An arginine on a helix of NifW, the nitrogenase-stabilizing protein of Xanthobacter, stood out in this target site: all three heavy-chain CDR loops of the starting antibody Fv reached it.

Target sequence: MSVVDKLKSLHSAEEFFELLQVEYQPEVLQVLRLHILRRMGQYLVSAEFEGMSEDEIFTAAQSMLSQAYEDFIKSNPMAERVFKVLKEHDPSRPAAPGPKPSFVSLTTLKTGS

Starting Fv: VH: QVQLQESGPGLVKPSETLSLTCTVSGFSDKDDVLHWVRQAPGKGLEWLGVIVNFIIRDYNTPFTSRLTISVDTSKNQFSLKLSSVTAADTAVYYCAREPDPAFDHWGQGTLVTVSS VL: EIVLTQSPDFQSVTPKEKVTITCRASQSVLYLLHWYQQKPDQSPKLLIKHATELVSGIPSRFSGSGSGTDFTLTINSLEAEDAATYYCQQALYSPITFGQGTKLEIK

Predicted structure:
Amino acid sequence: MSVVDKLKSLHSAEEFFELLQVEYQPEVLQVLRLHILRRMGQYLVSAEFEGMSEDEIFTAAQSMLSQAYEDFIKSNPMAERVFKVLKEHDPSRPAAPGPKPSFVSLTTLKTGS
Amino acid sequence: QVQLQESGPGLVKPSETLSLTCTVSGFSDKDDVLHWVRQAPGKGLEWLGVIVNFIIRDYNTPFTSRLTISVDTSKNQFSLKLSSVTAADTAVYYCAREPDPAFDHWGQGTLVTVSS
Amino acid sequence: EIVLTQSPDFQSVTPKEKVTITCRASQSVLYLLHWYQQKPDQSPKLLIKHATELVSGIPSRFSGSGSGTDFTLTINSLEAEDAATYYCQQALYSPITFGQGTKLEIK
Repeated sequence: MSVVDKLKSLHSAEEFFELLQVEYQPEVLQVLRLHILRRMGQYLVSAEFEGMSEDEIFTAAQSMLSQAYEDFIKSNPMAERVFKVLKEHDPSRPAAPGPKPSFVSLTTLKTGS
Repeated sequence: QVQLQESGPGLVKPSETLSLTCTVSGFSDKDDVLHWVRQAPGKGLEWLGVIVNFIIRDYNTPFTSRLTISVDTSKNQFSLKLSSVTAADTAVYYCAREPDPAFDHWGQGTLVTVSS
Repeated sequence: EIVLTQSPDFQSVTPKEKVTITCRASQSVLYLLHWYQQKPDQSPKLLIKHATELVSGIPSRFSGSGSGTDFTLTINSLEAEDAATYYCQQALYSPITFGQGTKLEIK
């Protein structure tokens, strides 16, 4: 079964990270899974796998998922706000006010960032 | 303008597989994110799952053993299959798209009745 | 899973009145909360995204406020066409979840 066929058989974010052997913080993935997966999808659309061996495809997919994870937690204002809230010392405090929402979209991040 | 159209049989027998198609037309670009949402008659909305760029899927937990979302890229058609249906699966089924996680484009919905 | 609890479940209102619908999340969803209108036999229609952002083409009598766990949809000067069921939706956590709905009827 090819790497692409294995990826097409997966049904959760955790399965993608586990198959591709990409490290993640479970609490971040729980919050950002839909957003990270959308970013990964954007990388896959632009990918050129023709002529690559299965090992090369695996390494490329691994890099795309790792990059999607890092891009989202480092460069996205919503991801930064979420990450900050998860790291707050006192979780009993009121939720941080959200003065103006920022858009969190894999498509918007690709075209609008 | 993006347009979504659900299609499929309106009646499905218990224990069989419900199978629906969502056809996407109009503006077509690299944003191939499609969700399935259902609504039992007189009830609220229930998210079923998502497919991202024809490959990446995430399903609502109660459905992970019964639900398959797939795509035929040559036809811009997304499919939903729900196996082992019961009367509890009677609902209007919607496909929906979004450039972010707010659903701004919905199909008109298709009613599927599960009955003998 | 995030439970969204709307109040009230049902309200009968007079045109021109101000209507307030609330949505309470079981834990913080930050500002990733959206509001939909659904008329009988129609698909949901997005009104407000990200708690406060009015969607293009939606009348300005609709507004949204709140963040974290407590959110409000407000309809200033209700019109007869606003008779519908309204849903809140959170998009921070998977699975995506919706409130149980608030049905508005016009006298």

Every structure and binding effect described here was computed, and none was measured. Numbering runs sequentially along each chain, without an antibody scheme. Binder residues are marked heavy or light, and unmarked residues belong to the target.

The arginine, R38, formed a salt bridge with heavy E98. Nearby, CDR-H2 covered a hydrophobic patch of L7, F16, L37, M40 and L44, while the light chain lay against V31, L34 and the stretch from M78 to V82.

## Mutant 1: heavy 58, light 96

The edits were D to E at heavy position 58, which paired with R33 and touched L37, and I to W at light position 96, which rested on L34. Made together, they would probably leave binding untouched, and the start remained the working design. The glutamate kept the salt bridge and added L34, while the tryptophan stayed on L34. A shift in pose apparently accommodated both.

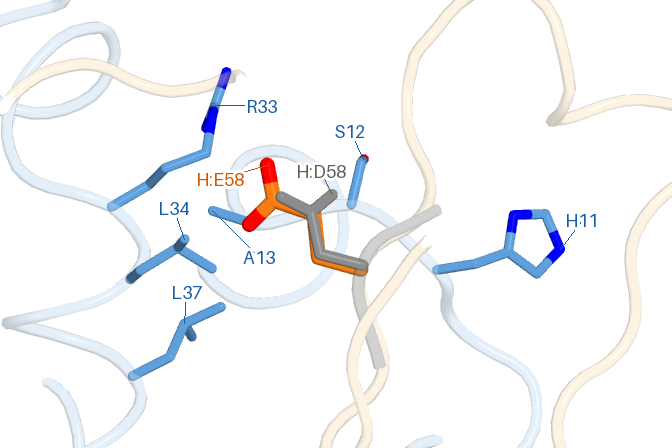
D to E at heavy position 58, with the old side chain gray, the new one orange, and target residues including R33, L34 and L37 blue. In every panel, a dashed line is a polar contact in that particular model; a bond that most other predictions lack is treated as absent in the text.

## Mutant 2: heavy 55, light 31 and 93

I to E at heavy position 55 came with Y to N at light position 31 and Y to W at light position 93. The isoleucine had touched L7 and L44, the tyrosines R81 and V31 respectively. The predicted call was far worse, and the edits were dropped. No reliable pose emerged, but a carboxylate against two leucines was a plausible liability.

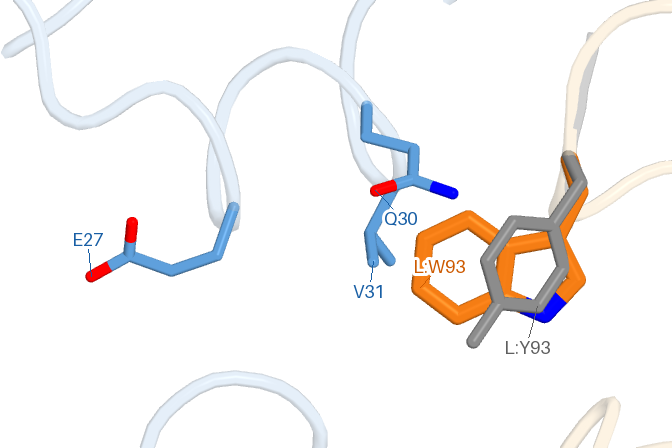
Y to W at light position 93, laid onto the earlier pose near target E27, Q30 and V31.

## Mutant 3: heavy 58, light 31

D to T at heavy position 58 replaced the partner of R33, and Y to K at light position 31 replaced the ring on R81. Compared with the working design, the mutant showed a large loss of predicted affinity and was discarded. It could not be placed with confidence. Losing the acid beside R33 may have hurt, though the lysine could have contributed.

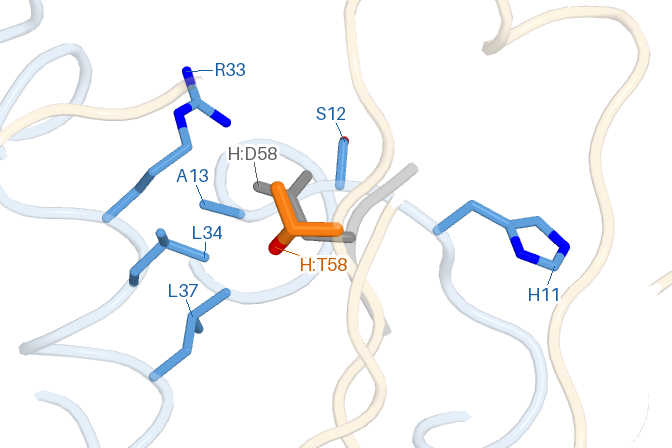
D to T at heavy position 58, with target R33, L34 and L37.

## Mutant 4: heavy 33, light 31 and 92

The edits were V to Y at heavy position 33, Y to W at light position 31 and L to V at light position 92, where the old residues met R38, R81 and V31 respectively. This variant was expected to lose a great deal of affinity and was set aside. Crowding by the larger rings was conceivable, but there was no dependable structure to check.

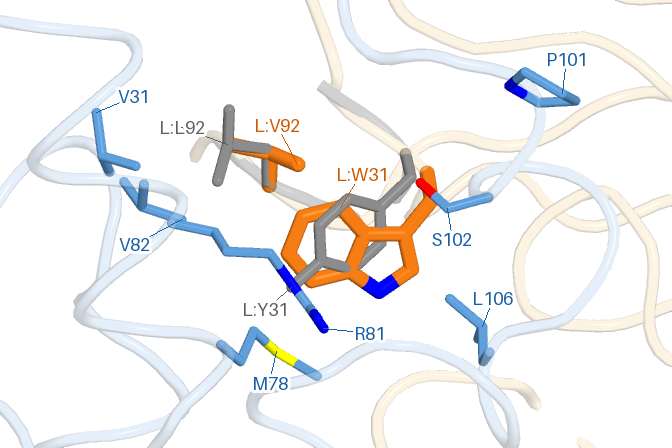
Y to W at light position 31 and L to V at light position 92, with target V31, M78, R81 and V82.

## Mutant 5: light 28, 49 and 92

The light chain took S to W at position 28, K to I at framework position 49 and L to I at position 92. Only the leucine had a steady contact, with V31. With these edits, predicted binding stayed about level, so none was kept. The tryptophan reached V85, H89 and D90 and light I92 held V31, but the pose moved and heavy K30 left V45, perhaps offsetting the added surface.

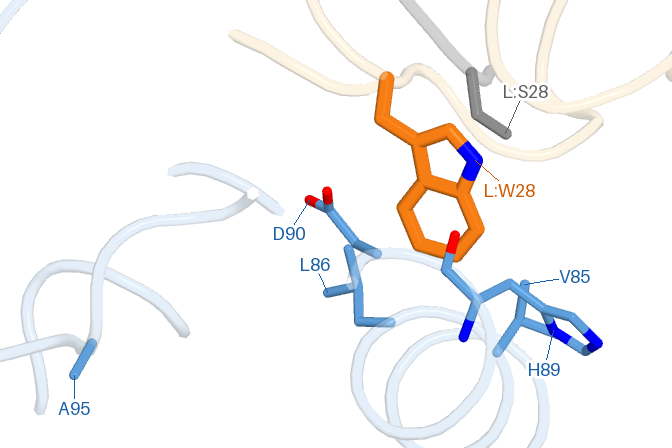
S to W at light position 28, with target V85, H89 and D90.

## Mutant 6: light 28 and 53

S to M at light position 28 and E to V at light position 53 changed residues with no steady hold on the target. The computed verdict was far worse, and the working design stood. The pose was uncertain, and the earlier contacts did not explain the loss.

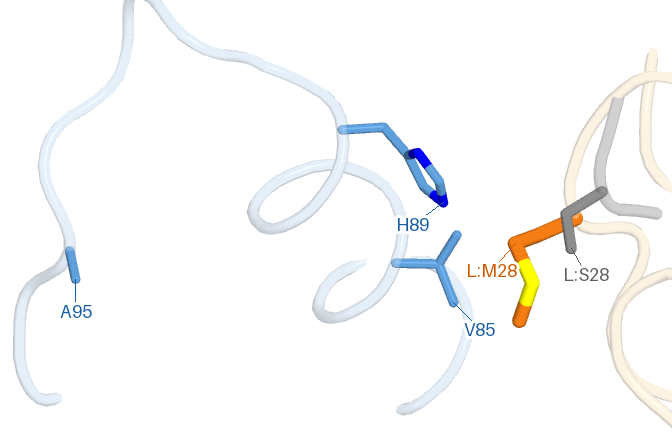
S to M at light position 28, with target V85, H89 and A95.

## Mutant 7: heavy 55, 58 and 59

The heavy chain took I to T at position 55, D to P at position 58 and Y to N at position 59. The old residues had, in turn, packed against L7 and L44, paired with R33 and hydrogen-bonded to H11. Against the working design, predicted affinity fell steeply, and the mutant was dropped. No trustworthy pose remained. Lost packing, lost charge or a backbone constrained by proline could each have been responsible.

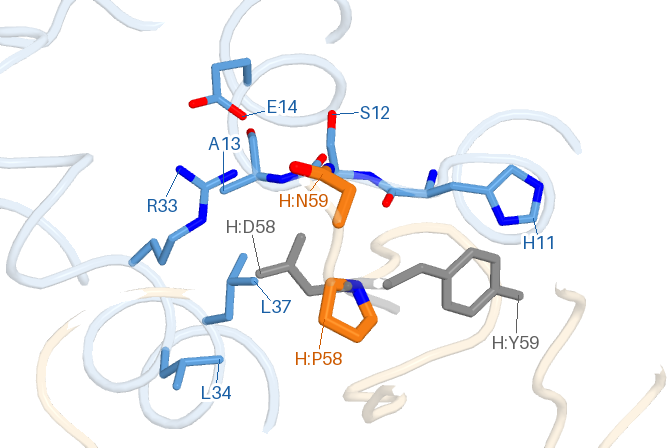
D to P at heavy position 58 and Y to N at heavy position 59, laid onto the earlier pose near target H11, R33 and L37.

## Mutant 8: light 28 and 31

S to F at light position 28, which had no steady contact, accompanied Y to H at light position 31, which leaned on R81. The variant was predicted to keep about the same affinity and was not adopted. In a shifted pose the phenylalanine found no partner, the histidine grazed F83, and heavy K30 lost V45. The tyrosine's contact with R81 thus seemed dispensable.

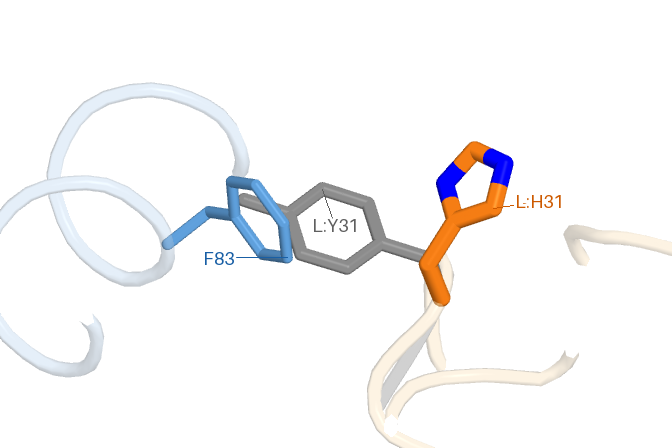
Y to H at light position 31 near target F83, with the old binder laid onto the new pose.

## Mutant 9: heavy 30 and 98

The edits were K to R at heavy position 30, which touched V45, and E to D at heavy position 98, the partner of R38. They would probably leave binding much as it was, and neither was carried forward. The shorter acid kept its salt bridge and backbone hydrogen bond, which may explain the tolerance. As the pose adjusted, heavy P99 lost its bond to R38, and the new arginine only brushed target P101 and F103.

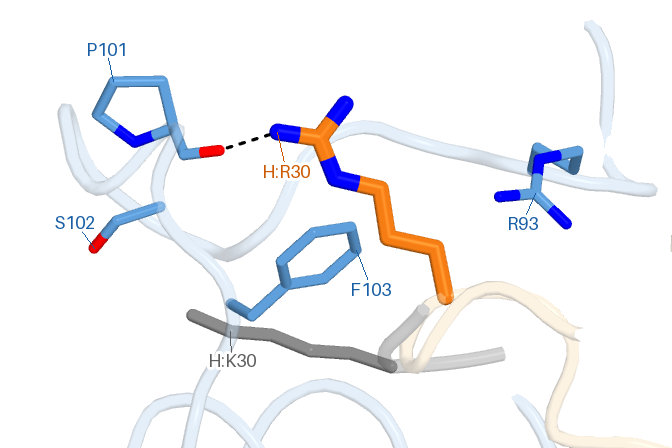
K to R at heavy position 30 near target P101 and F103, with the old binder laid onto the new pose.

## Mutant 10: heavy 98, light 96

E to D at heavy position 98, facing R38, returned with I to L at light position 96, on L34. The prediction was no real difference, and the working design stayed. Both residues kept their partners in a shifted pose. Light Y31 gained F83 and light S94 a backbone bond to V31, while heavy V33 and heavy P99 let go of R38, apparently an even trade.

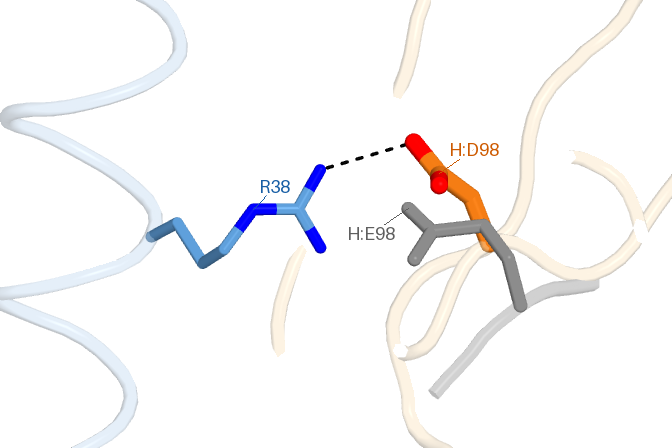
E to D at heavy position 98 beside target R38, with the old binder laid onto the new pose.

## Mutant 11: heavy 52 and 98, light 31

V to I at heavy position 52 and E to Y at heavy position 98 altered neighbours of R38, while Y to R at light position 31 altered the contact with R81. Relative to the working design, modelled affinity was about unchanged, and the edits were left behind. The pose moved, the isoleucine added L37, and the arginine met F83 close to the like-charged K87. Heavy Y98 hardly reached R38, so that salt bridge was either inessential or compensated.

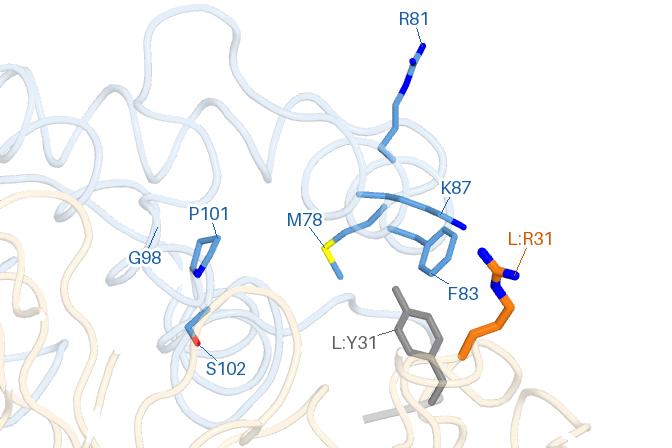
Y to R at light position 31, with target R81, F83 and K87.

## Mutant 12: light 31 and 94

Y to L at light position 31, on R81, was paired with S to E at light position 94, on R33 and L34. This variant was expected to lose affinity and was rejected. Its pose was unresolved. A glutamate might have suited R33 in charge yet fitted poorly beside L34, though its effect could not be separated from the leucine's.

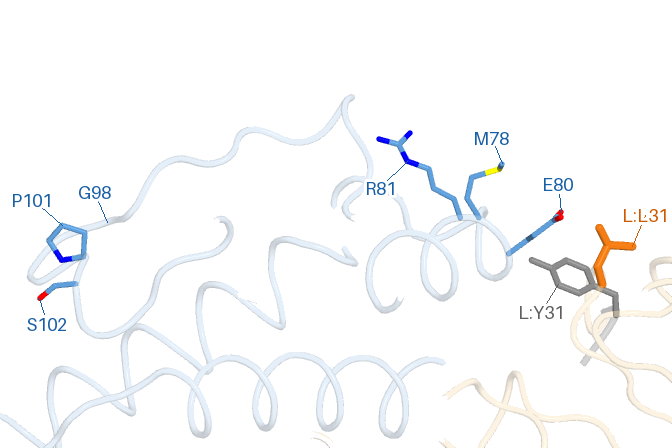
Y to L at light position 31, with target M78, E80 and R81.

## Mutant 13: heavy 33 and 101

The edits were V to N at heavy position 33, which lay against R38, and P to I at heavy position 101, which lacked a steady contact. If both were made, binding would probably be unaffected, so the working design was retained. The asparagine scarcely met R38, but the isoleucine packed against H35 and R38, and heavy V52 gained L37. One loop may have made up for the other.

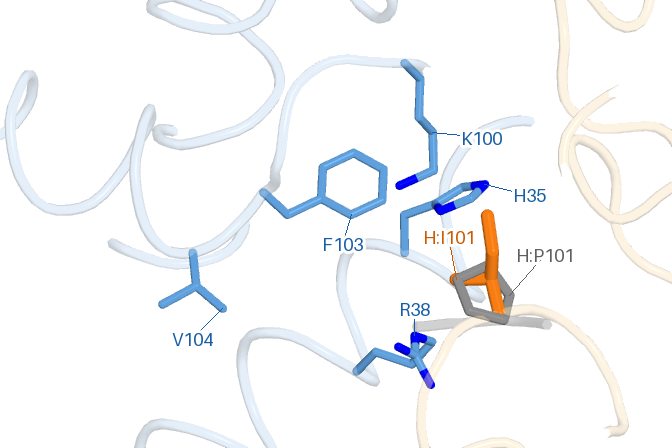
P to I at heavy position 101, with target H35 and R38.

## Mutant 14: heavy 31 and 52, light 91

D to N at heavy position 31 and V to D at heavy position 52 came with A to Q at light position 91. The valine had packed against R38, while the aspartate grazed R38 and the alanine H35. The computed call was worse, and nothing was kept. Without a reliable pose, one could only suspect that burying an acid in place of valine cost more than R38 repaid.

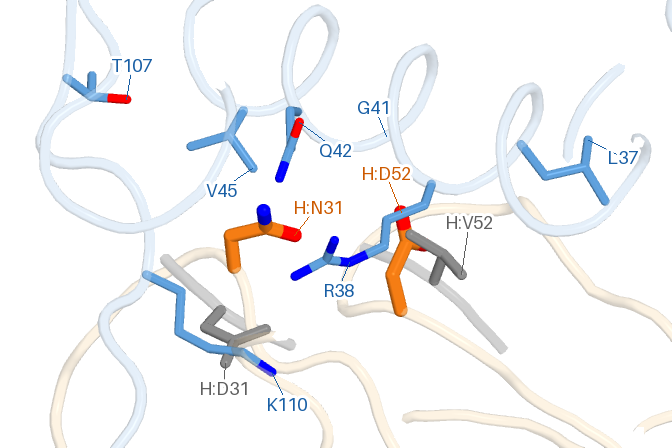
D to N at heavy position 31 and V to D at heavy position 52, with target L37, R38 and G41.

## Mutant 15: heavy 99, light 49

P to T at heavy position 99, whose backbone bonded to R38, joined K to F at light position 49, which had no steady partner. Beside the working design, the mutant showed essentially no change in predicted affinity and was passed over. Neither new residue engaged the target, and light L30 picked up M78 as the pose shifted. The backbone bond again looked expendable.

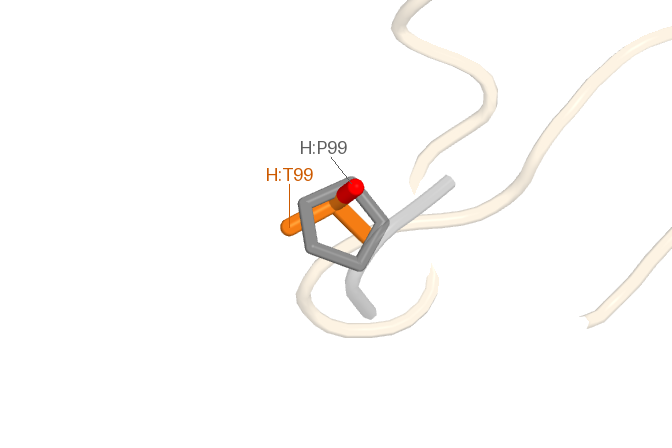
P to T at heavy position 99, with the old binder laid onto the new pose and no target residue near enough to draw.

## Mutant 16: heavy 56 and 57

I to L at heavy position 56 changed the residue lying on F16, L37, M40 and L44, and R to K at heavy position 57 changed one bonded to the backbone of K8. The variant was predicted to gain a great deal of affinity and became the working design.

The leucine held F16, M40 and L44 but gave up L37. The lysine kept the K8 bond, packed against H11 and made a backbone-to-backbone hydrogen bond with S12. The pose shifted, and heavy V33 left R38. CDR-H2 may have seated better along the target's loop, although neither edit was tested alone.

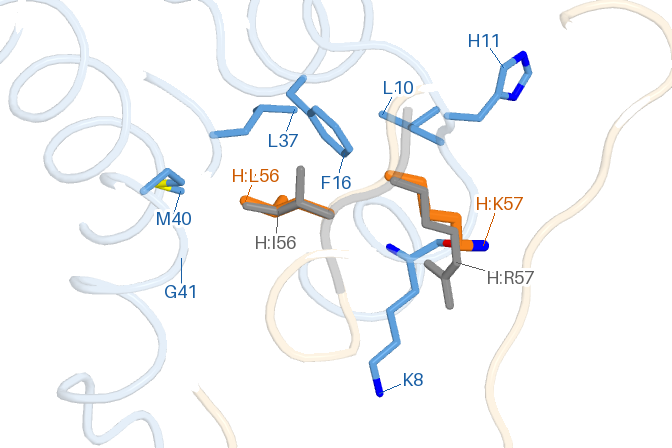
I to L at heavy position 56 and R to K at heavy position 57, with target K8, H11, F16 and M40.

## Mutant 17: heavy 30 and 100

K to R at heavy position 30 and D to E at heavy position 100 changed residues that now only skimmed V45 and R38 respectively. With both in place, binding would probably stay about the same, and mutant 16 remained the working design. Neither new side chain held a contact, suggesting that these positions were peripheral. In the shifted pose, light L30 gained V82 and heavy D58 lost its packing against R33 and L37.

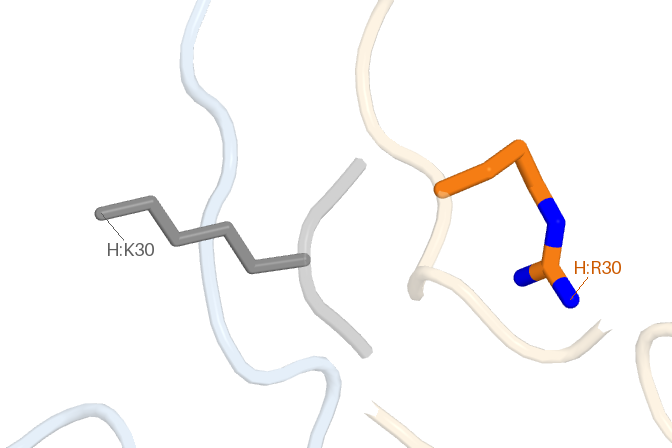
K to R at heavy position 30, with the old binder laid onto the new pose and no target residue within drawing range.

## Mutant 18: heavy 53 and 58, light 92

The edits were N to A at heavy position 53, D to E at heavy position 58 and L to F at light position 92. In the working design, the asparagine brushed G41 and V45, the aspartate paired with R33 and touched L37, and the leucine's backbone bonded to H35. The predicted call was far better, and all three were kept.

The alanine settled on G41 and L44, plausibly because a small side chain can approach a helix closely at a glycine. The glutamate kept the salt bridge, touched L34 and hydrogen-bonded to the backbone of A13. The phenylalanine retained the backbone bond and packed against H35 and V82. As the pose moved, heavy D29 and heavy D32 gained V45, while heavy W47 lost L34 and light A91 its bond to H35. No single edit could be credited, and the same glutamate had brought no gain in different company in mutant 1.

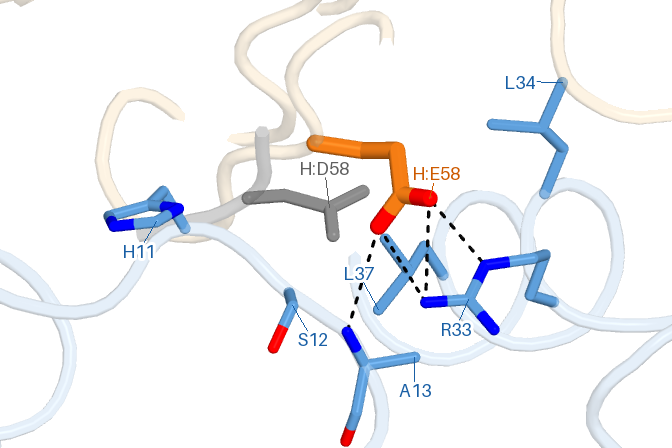
D to E at heavy position 58, with target A13, R33 and L34.

## What the target wanted

The best design overall was mutant 18, which included the edits of mutant 16 and was predicted to bind far better than the start.

Final Fv: VH: QVQLQESGPGLVKPSETLSLTCTVSGFSDKDDVLHWVRQAPGKGLEWLGVIVAFILKEYNTPFTSRLTISVDTSKNQFSLKLSSVTAADTAVYYCAREPDPAFDHWGQGTLVTVSS VL: EIVLTQSPDFQSVTPKEKVTITCRASQSVLYLLHWYQQKPDQSPKLLIKHATELVSGIPSRFSGSGSGTDFTLTINSLEAEDAATYYCQQAFYSPITFGQGTKLEIK

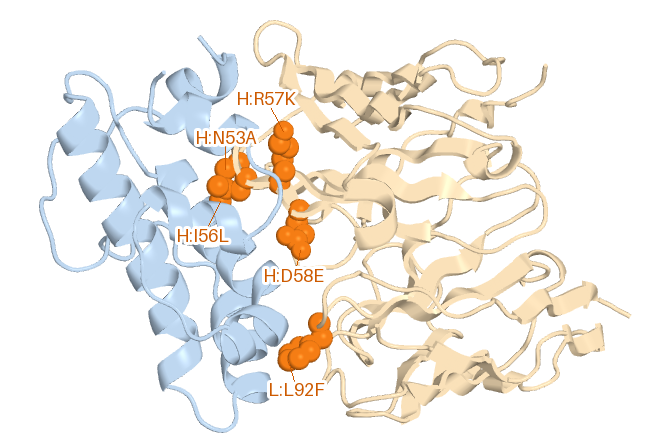
The whole final complex, with the target pale blue, the binder pale orange and the side chains that differ from the start as orange spheres.

The predictions favored an interface carried by CDR-H2. That meant a small residue at heavy 53 against G41, aliphatic side chains at heavy 55 and 56 over L7, F16, M40 and L44, lysine and tyrosine at heavy 57 and 59 along the H11 loop, and an acid at heavy 58 for R33. CDR-L3 supported it, with an aromatic at light 92 on H35 and V82, serine at light 94 and a hydrophobic residue at light 96 on L34. Because the edits came in groups, these preferences remained inferences.

R38 kept its salt bridge with heavy E98, but tolerated several changes of partner, and extra bulk at the rim brought no predicted gain. The changes to avoid were those found in mutants predicted to bind less well: polar residues at heavy 55, removal of the acid at heavy 58 and, more tentatively, new acids at heavy 52 or light 94.